Minibinder substitutions against a Leptospira STAS domain-containing protein

The target was a STAS domain-containing protein from Leptospira, possibly a single domain of it.

Target sequence: MGGLGKMNQAIMIDHESKEIQVNTIRYKLLVIEFTGIVNYETLKGTPSQLSSIFYEMEGILVLDIRKVINLNSEFVRAFTGILHVISERFARYFIITEDQKIYNWIMNYNQLRDVKPVMNFNEIGKSLELDSLIQQFEF

Starting binder: MKILSKRFKVKLIDKNGKVLELPFKGVLITDSDDDDEIDREFKKLYKLLKKFVKKLIKFFDAKGFKVFFEEE

Predicted complex (target, then binder):
Amino acid sequence: MGGLGKMNQAIMIDHESKEIQVNTIRYKLLVIEFTGIVNYETLKGTPSQLSSIFYEMEGILVLDIRKVINLNSEFVRAFTGILHVISERFARYFIITEDQKIYNWIMNYNQLRDVKPVMNFNEIGKSLELDSLIQQFEF
Amino acid sequence: MKILSKRFKVKLIDKNGKVLELPFKGVLITDSDDDDEIDREFKKLYKLLKKFVKKLIKFFDAKGFKVFFEEE
Repeated sequence: MGGLGKMNQAIMIDHESKEIQVNTIRYKLLVIEFTGIVNYETLKGTPSQLSSIFYEMEGILVLDIRKVINLNSEFVRAFTGILHVISERFARYFIITEDQKIYNWIMNYNQLRDVKPVMNFNEIGKSLELDSLIQQFEF
Repeated sequence: MKILSKRFKVKLIDKNGKVLELPFKGVLITDSDDDDEIDREFKKLYKLLKKFVKKLIKFFDAKGFKVFFEEE
């Protein structure tokens, strides 16, 4: 007996168990909103703690850096540590930035998978084919 | 399609009394109509977020912050 509504994105393995399941859980997102000054001191523990979540979670990480006020080399050095950790664990993630220099830096960062920054939640919704998502994140 | 979310807020109070807030969201996006399934999956997500928050609390407590956890 297969629980058709209980299997998230499951394609049953091998021919004894092959059932095409309707995927009822589309996405799980963890949204982290960075604010204020982000540097090595404020981030030392965060990459390690994200790693422990990563072992138990499949889903999409969203890093919103629009409210970070120190988008400079100090931020870049500290945030690179976060990107290194998440690139090893997440198949898909988003970074939200409105800063052109940071956008270009992320585009050129060679240790990330093909990750393109987005400017807002609307672009995440479009990337996931979920236009209605925009309203819930913007409020 | 249903979108469920939960906001969390960690408040940090430094030695000078300055209050800092660190908001987080967990979001579940589902096509399910089974409320029990949705509740179970959201509770799993919530449990993971609490583990993350507990580790953040330990980290900032060791640096001399008073740390409070709130959910909305």

All structures and binding effects here were computed and would still need to be checked by experiment.

The first design carried L56V, at a binder helix residue that grazed target Gln49. Introducing it left the predicted affinity about the same. The pose shifted, but valine also only brushed Gln49, suggesting that little depended on this contact. Leucine stayed.

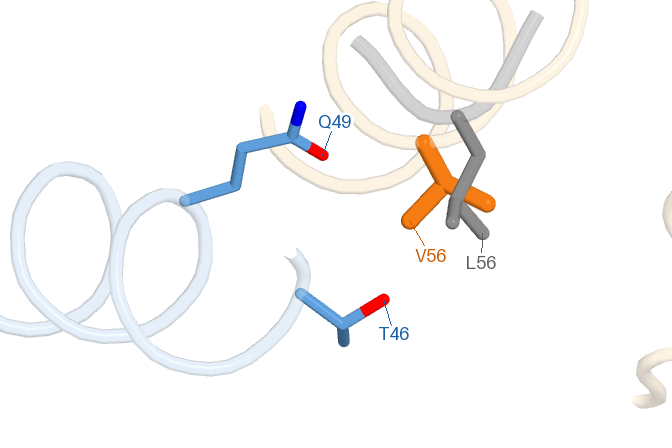
L56V near target Thr46 and Gln49, with the old side chain gray, the new one orange and target residues blue. The close-ups each come from a single predicted structure, whose polar contacts are dashed; the text goes by what most predictions agree on, which may be fewer bonds.

L56Y/F59E changed the same leucine and binder Phe59, which lay against target Gly45. The pair was classed as affinity-reducing in the model and was dropped. No reliable pose emerged. Glycine leaves room for a ring to lie flat, which glutamate cannot imitate, though the tyrosine may also have mattered.

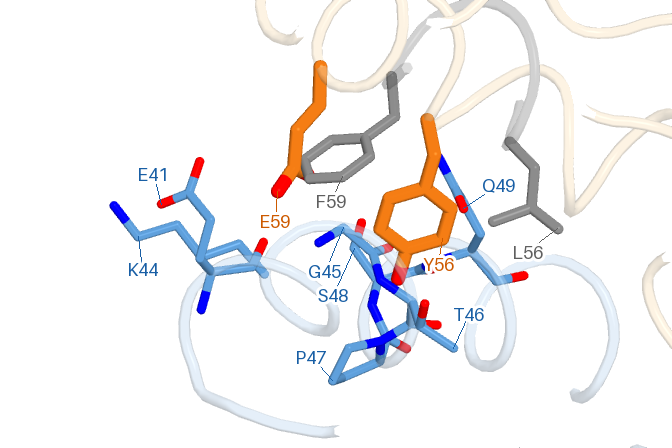
L56Y/F59E laid onto the earlier pose, near target Gly45, Thr46 and Gln49.

D31K replaced a binder loop aspartate that formed a backbone hydrogen bond with target Thr24 and a salt bridge with target Arg26. Given this substitution, the model expected diminished binding, and it was discarded. The binder's placement became uncertain, plausibly because the charge facing Arg26 turned from attractive to repulsive.

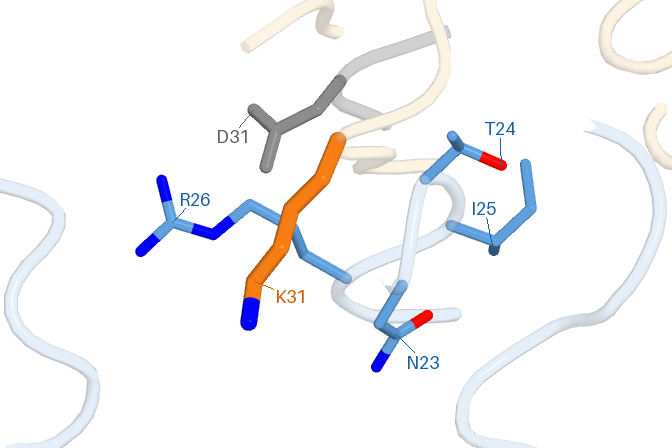
D31K laid onto the earlier pose, near target Thr24 and Arg26.

I3K changed a residue in the binder's first strand that rested on target Gln136. Introducing it decreased the predicted affinity, so isoleucine stayed. The complex could not be modelled with confidence. A flexible, charged lysine may cover this spot less well than a compact hydrophobic group.

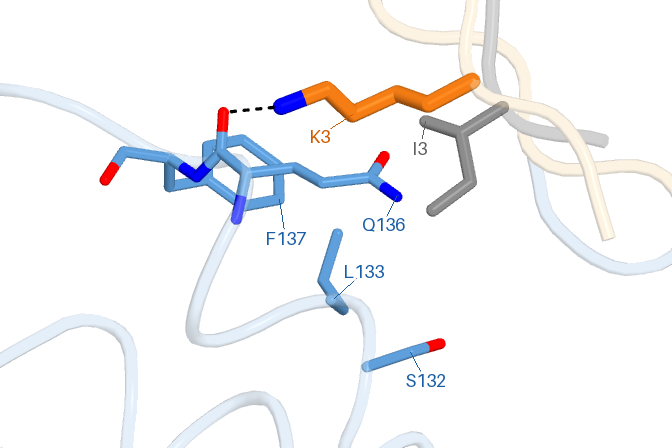
I3K near target Leu133, Gln136 and Phe137.

In K25I/D31Q/L48E/L56E, binder Lys25 had paired its backbone with target Val31, Asp31 had bridged to target Arg26, and the leucines had skimmed target Glu56 and Gln49, respectively. The computed effect was affinity-reducing, and the set was dropped. The pose was unresolved. Losing the salt bridge and placing an acid near Glu56 were both possible causes.

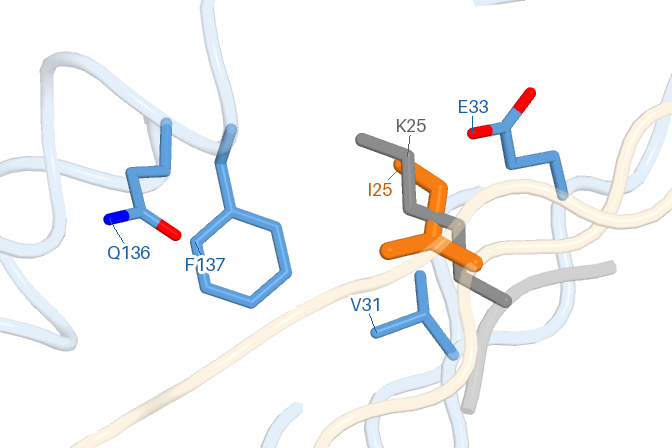
K25I laid onto the earlier pose, near target Val31, Glu33 and Gln136.

I3V/S32E/F52L/F59L altered binder residues touching target Gln136, Thr24 (lightly), Leu50 and Ile53, and Gly45, in that order. The model expected weaker binding, and the design was set aside. It gave no dependable pose, and no single substitution could be blamed.

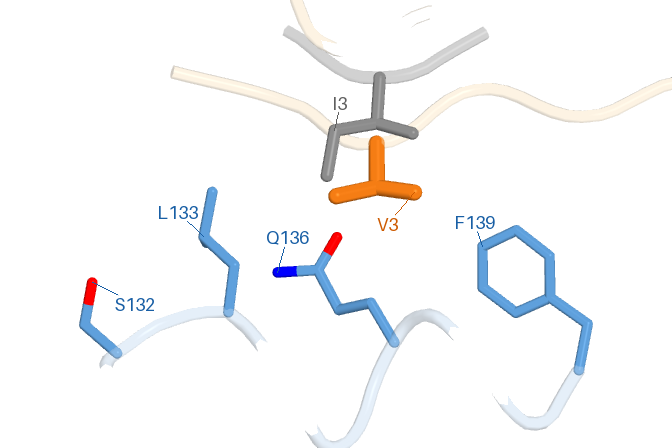
I3V near target Leu133, Gln136 and Phe139.

K25R/D31S/E41L/L45F changed binder Lys25, paired with target Val31; Asp31 and Glu41, salt-bridged to target Arg26 and Lys28; and Leu45, which had no stable partner. Introducing these lowered the predicted affinity, and none was kept. The docking was uncertain, perhaps because both acids facing this basic patch were gone.

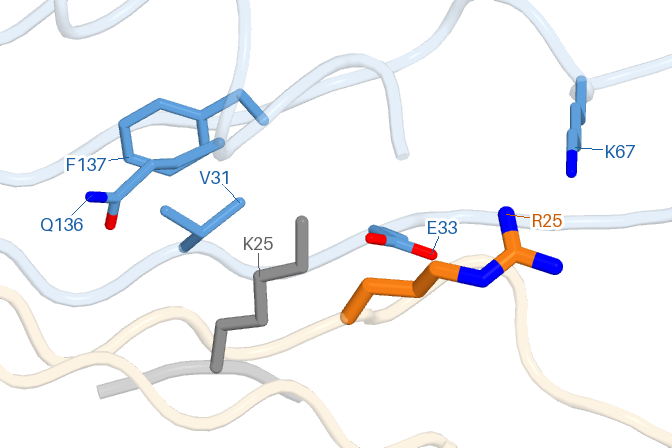
K25R laid onto the earlier pose, near target Val31, Glu33 and Lys67.

R7Y/R40Y replaced binder Arg7, salt-bridged to target Glu33, and Arg40, which made no lasting contact. The pair was roughly affinity-neutral in the model and was not adopted. The pose moved, Tyr7 only grazed Glu33, and Tyr40 found no partner, so that salt bridge appeared dispensable.

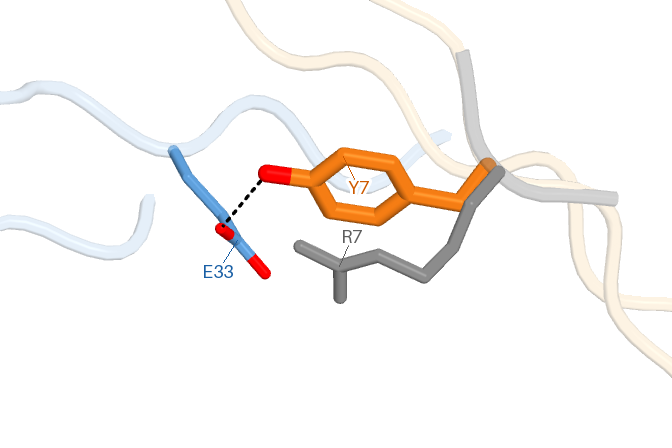
R7Y near target Glu33.

M1W enlarged the binder's first residue, which leaned on target Arg26 and Leu130. Given this substitution, binding was expected to diminish, so methionine stayed. No convincing pose was found. The rigid ring may not have fitted where a pliable chain did.

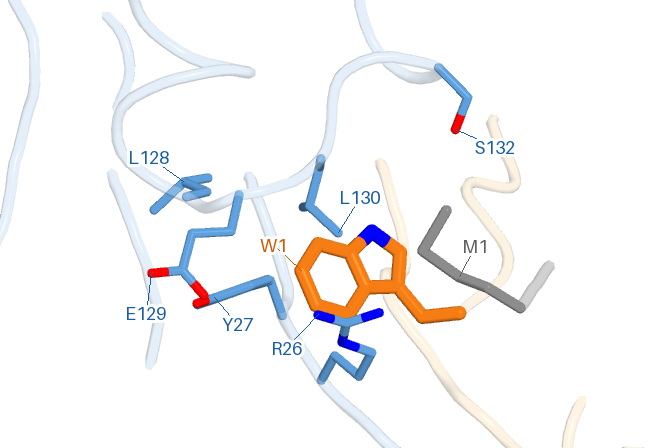
M1W laid onto the earlier pose, near target Arg26, Tyr27 and Leu130.

M1E put an acid at that same contact with target Arg26 and Leu130. Introducing it decreased the predicted affinity, and it was dropped. The placement was again unreliable, despite the nearby arginine. Together with the tryptophan result, this suggested a preference for a slender nonpolar chain.

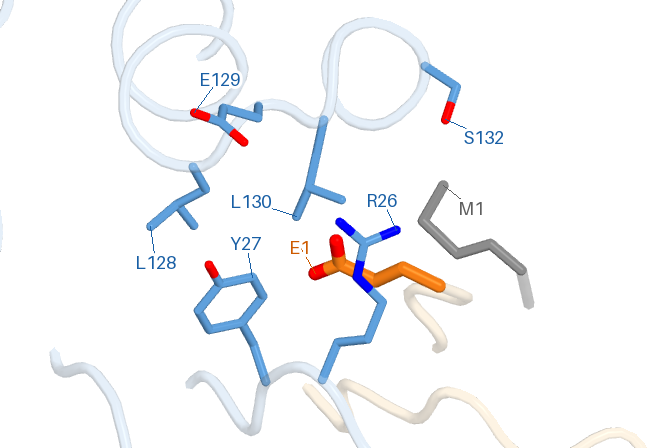
M1E laid onto the earlier pose, near target Arg26, Glu129 and Leu130.

M1W/F52N combined the tryptophan with a change to binder Phe52, which sat against target Leu50 and Ile53. The model classed it as affinity-reducing, and it was discarded. The pose was undefined, as with M1W alone, so little could be learned about asparagine.

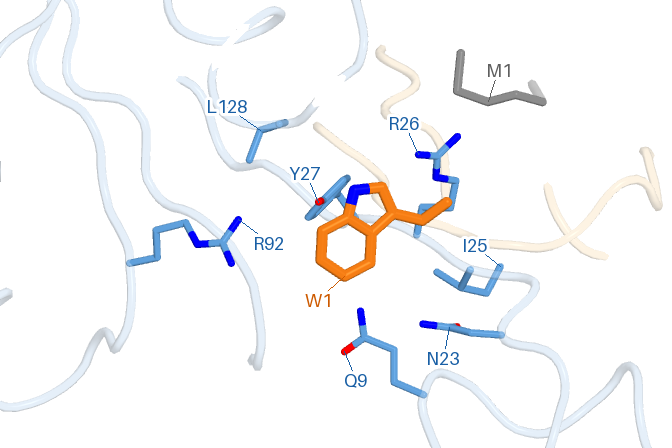
M1W laid onto the earlier pose, near target Ile25, Arg26 and Tyr27.

K25M/L28M/D31L/K55Y changed binder Lys25 and Asp31, partners of target Val31 and Arg26; Leu28, against target Ile25 and Lys28; and Lys55, lightly touching target Gln49 and Ser52. The model expected diminished binding, and the set was dropped. No trustworthy pose resulted, as in every design lacking Asp31, although other substitutions could have contributed.

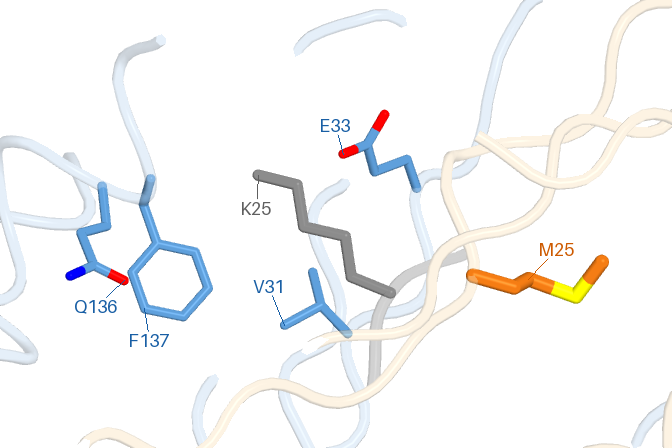
K25M laid onto the earlier pose, near target Val31, Glu33 and Phe137.

F52L on its own trimmed the binder helix residue lying against target Leu50 and Ile53. Introducing it greatly increased the predicted affinity, making this the best design so far. Leu52 kept the Ile53 contact and the pose shifted. Binder Glu21 gained a backbone hydrogen bond with target Thr35, Leu22 met target Phe34, and Lys25 bonded to the backbone of target Glu138. The smaller side chain probably let the binder settle and extend its strand pairing, a benefit evidently masked in the earlier combination containing F52L.

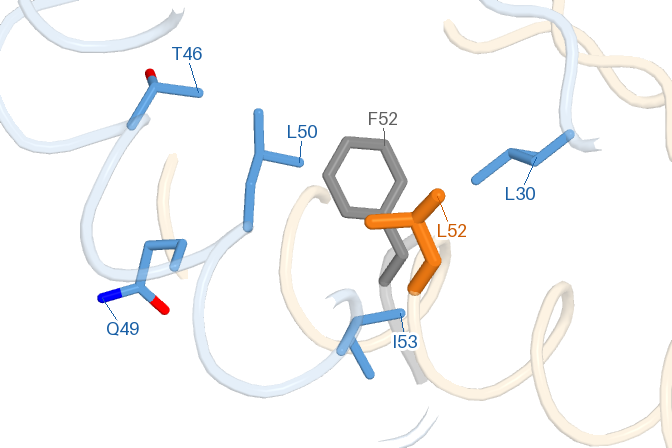
F52L near target Leu30, Leu50 and Ile53.

On that background, K18N/L22I changed binder Lys18, which had no steady partner, and Leu22, against target Phe34. The pair was strongly affinity-enhancing in the model and was carried forward. Asn18 reached target Ile37, Ile22 stayed on Phe34, and binder Leu20 gained contacts with target Phe34 and Val38. Isoleucine favors strands and may have steadied this segment, but neither substitution was tried alone.

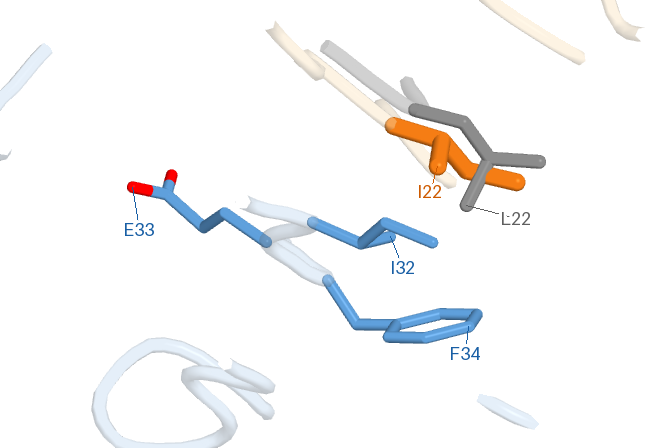
L22I near target Ile32, Glu33 and Phe34.

P23T/V27I/L45H/L48K came next. Binder Pro23 had backbone-paired with target Glu33 and touched target Phe139, while Val27 had paired with and rested on target Leu29. Both leucines had touched target Met57, and Leu48 also target Glu56. Given these substitutions, the model expected improved binding, and this became the best design so far.

Thr23 and Ile27 kept the backbone pairing, and Ile27 reached target Phe137. His45 lay against target Lys28 and hydrogen-bonded to the backbone of target Leu29, while Lys48 bonded to that of target Glu56. Binder Leu49 and Leu56 gained target Leu30 and Leu50, though some contacts with target Leu133 and Phe137 were lost. Strand-friendly residues and added hydrogen bonds may both have helped, and the credit could not be divided.

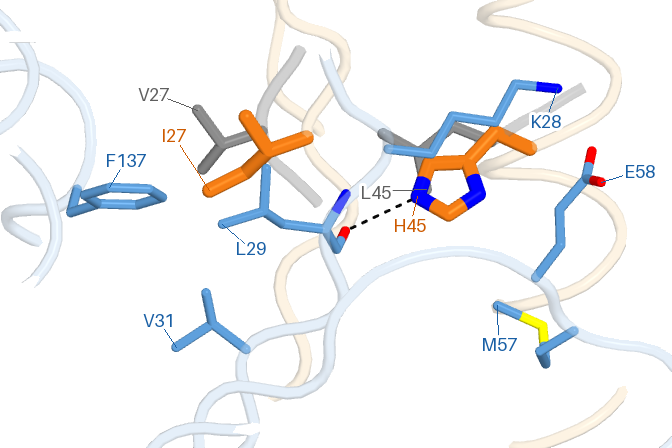
V27I and L45H near target Lys28, Leu29, Met57 and Phe137.

R7P/F60D replaced binder Arg7, now against target Phe139, and Phe60, which skimmed target Thr42, Leu43 and Thr46. Introducing the pair decreased the predicted affinity, and it was dropped. Pro7 had no stable contact and Asp60 only brushed the target. Binder Lys55 lost target Ser52 and Ile53, and Leu56 lost target Leu50, despite gains near target Leu133. Proline may have disturbed the strand, or aspartate the seating of the helix.

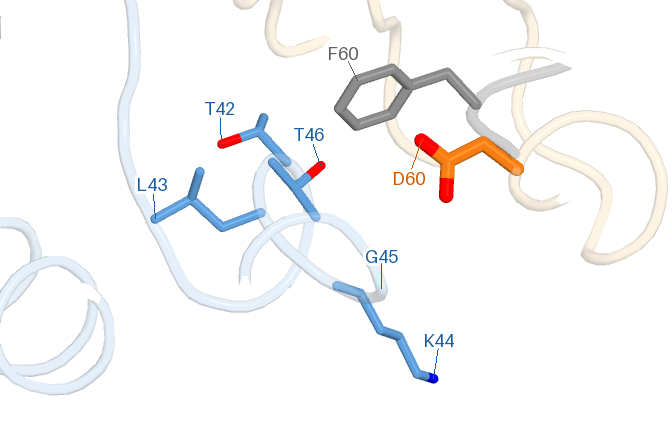
F60D near target Thr42, Leu43 and Thr46.

L56V was tried again, with binder Leu56 now resting on target Leu50. Its computed effect was about neutral, and leucine stayed. Valine kept that contact, so either aliphatic side chain seemed sufficient.

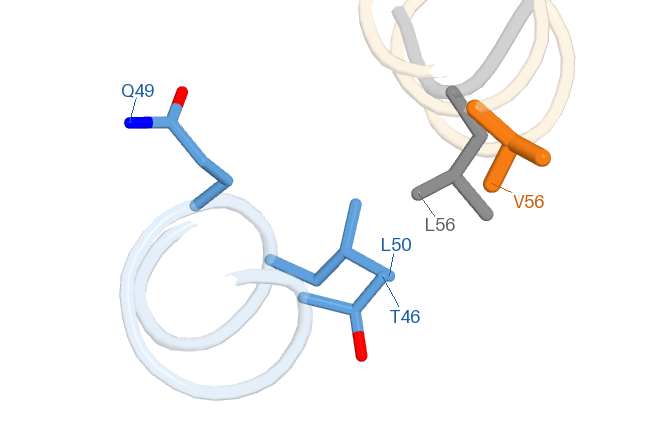
L56V near target Thr46, Gln49 and Leu50.

K48Y replaced the binder lysine bonded to the backbone of target Glu56. The model expected essentially unaltered binding, and lysine stayed. Tyr48 bonded to the backbone of target Ile53 and touched Ile53, Glu56 and Met57. Binder Leu49 lost target Leu30 and Lys55 lost its bond to target Ser52, which may have offset the gains.

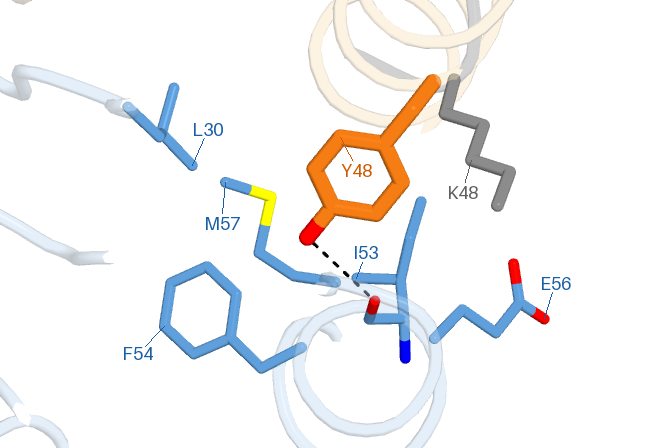
K48Y near target Ile53, Glu56 and Met57.

The best design overall carried K18N/L22I/P23T/V27I/L45H/L48K/F52L. It had a confidently modelled interface and was predicted to bind far better than the starting binder.

Final binder: MKILSKRFKVKLIDKNGNVLEITFKGILITDSDDDDEIDREFKKHYKKLKKLVKKLIKFFDAKGFKVFFEEE

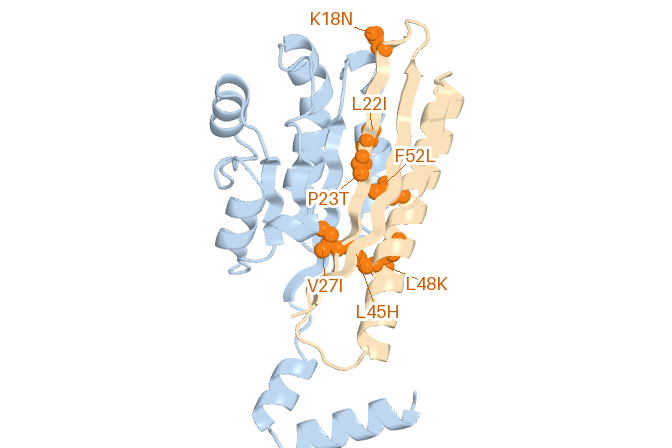
The final complex, with the target pale blue, the binder pale orange and side chains differing from the start as orange spheres.

The predictions favored a binder strand, from about residue 19 to 31, pairing its backbone along target Thr24 to Ile37. Hydrophobic side chains at binder positions 20, 22, 24, 27, 28 and 29 covered target residues including Phe34, Ile32, Phe137, Ile25 and Leu29. Binder Asp31 and Glu41 faced target Arg26 and Lys28, with the clearer evidence for keeping the acid at 31.

On the binder helix, the predictions favored leucine over phenylalanine at 52, against target Ile53. They accepted leucine or valine at 56 and lysine or tyrosine at 48, while His45 and Phe59 belonged to the best design without being tested singly. In the starting pose they disfavored tryptophan or glutamate at binder position 1 and lysine at 3 or 31, and in the later pose, proline at 7 combined with aspartate at 60.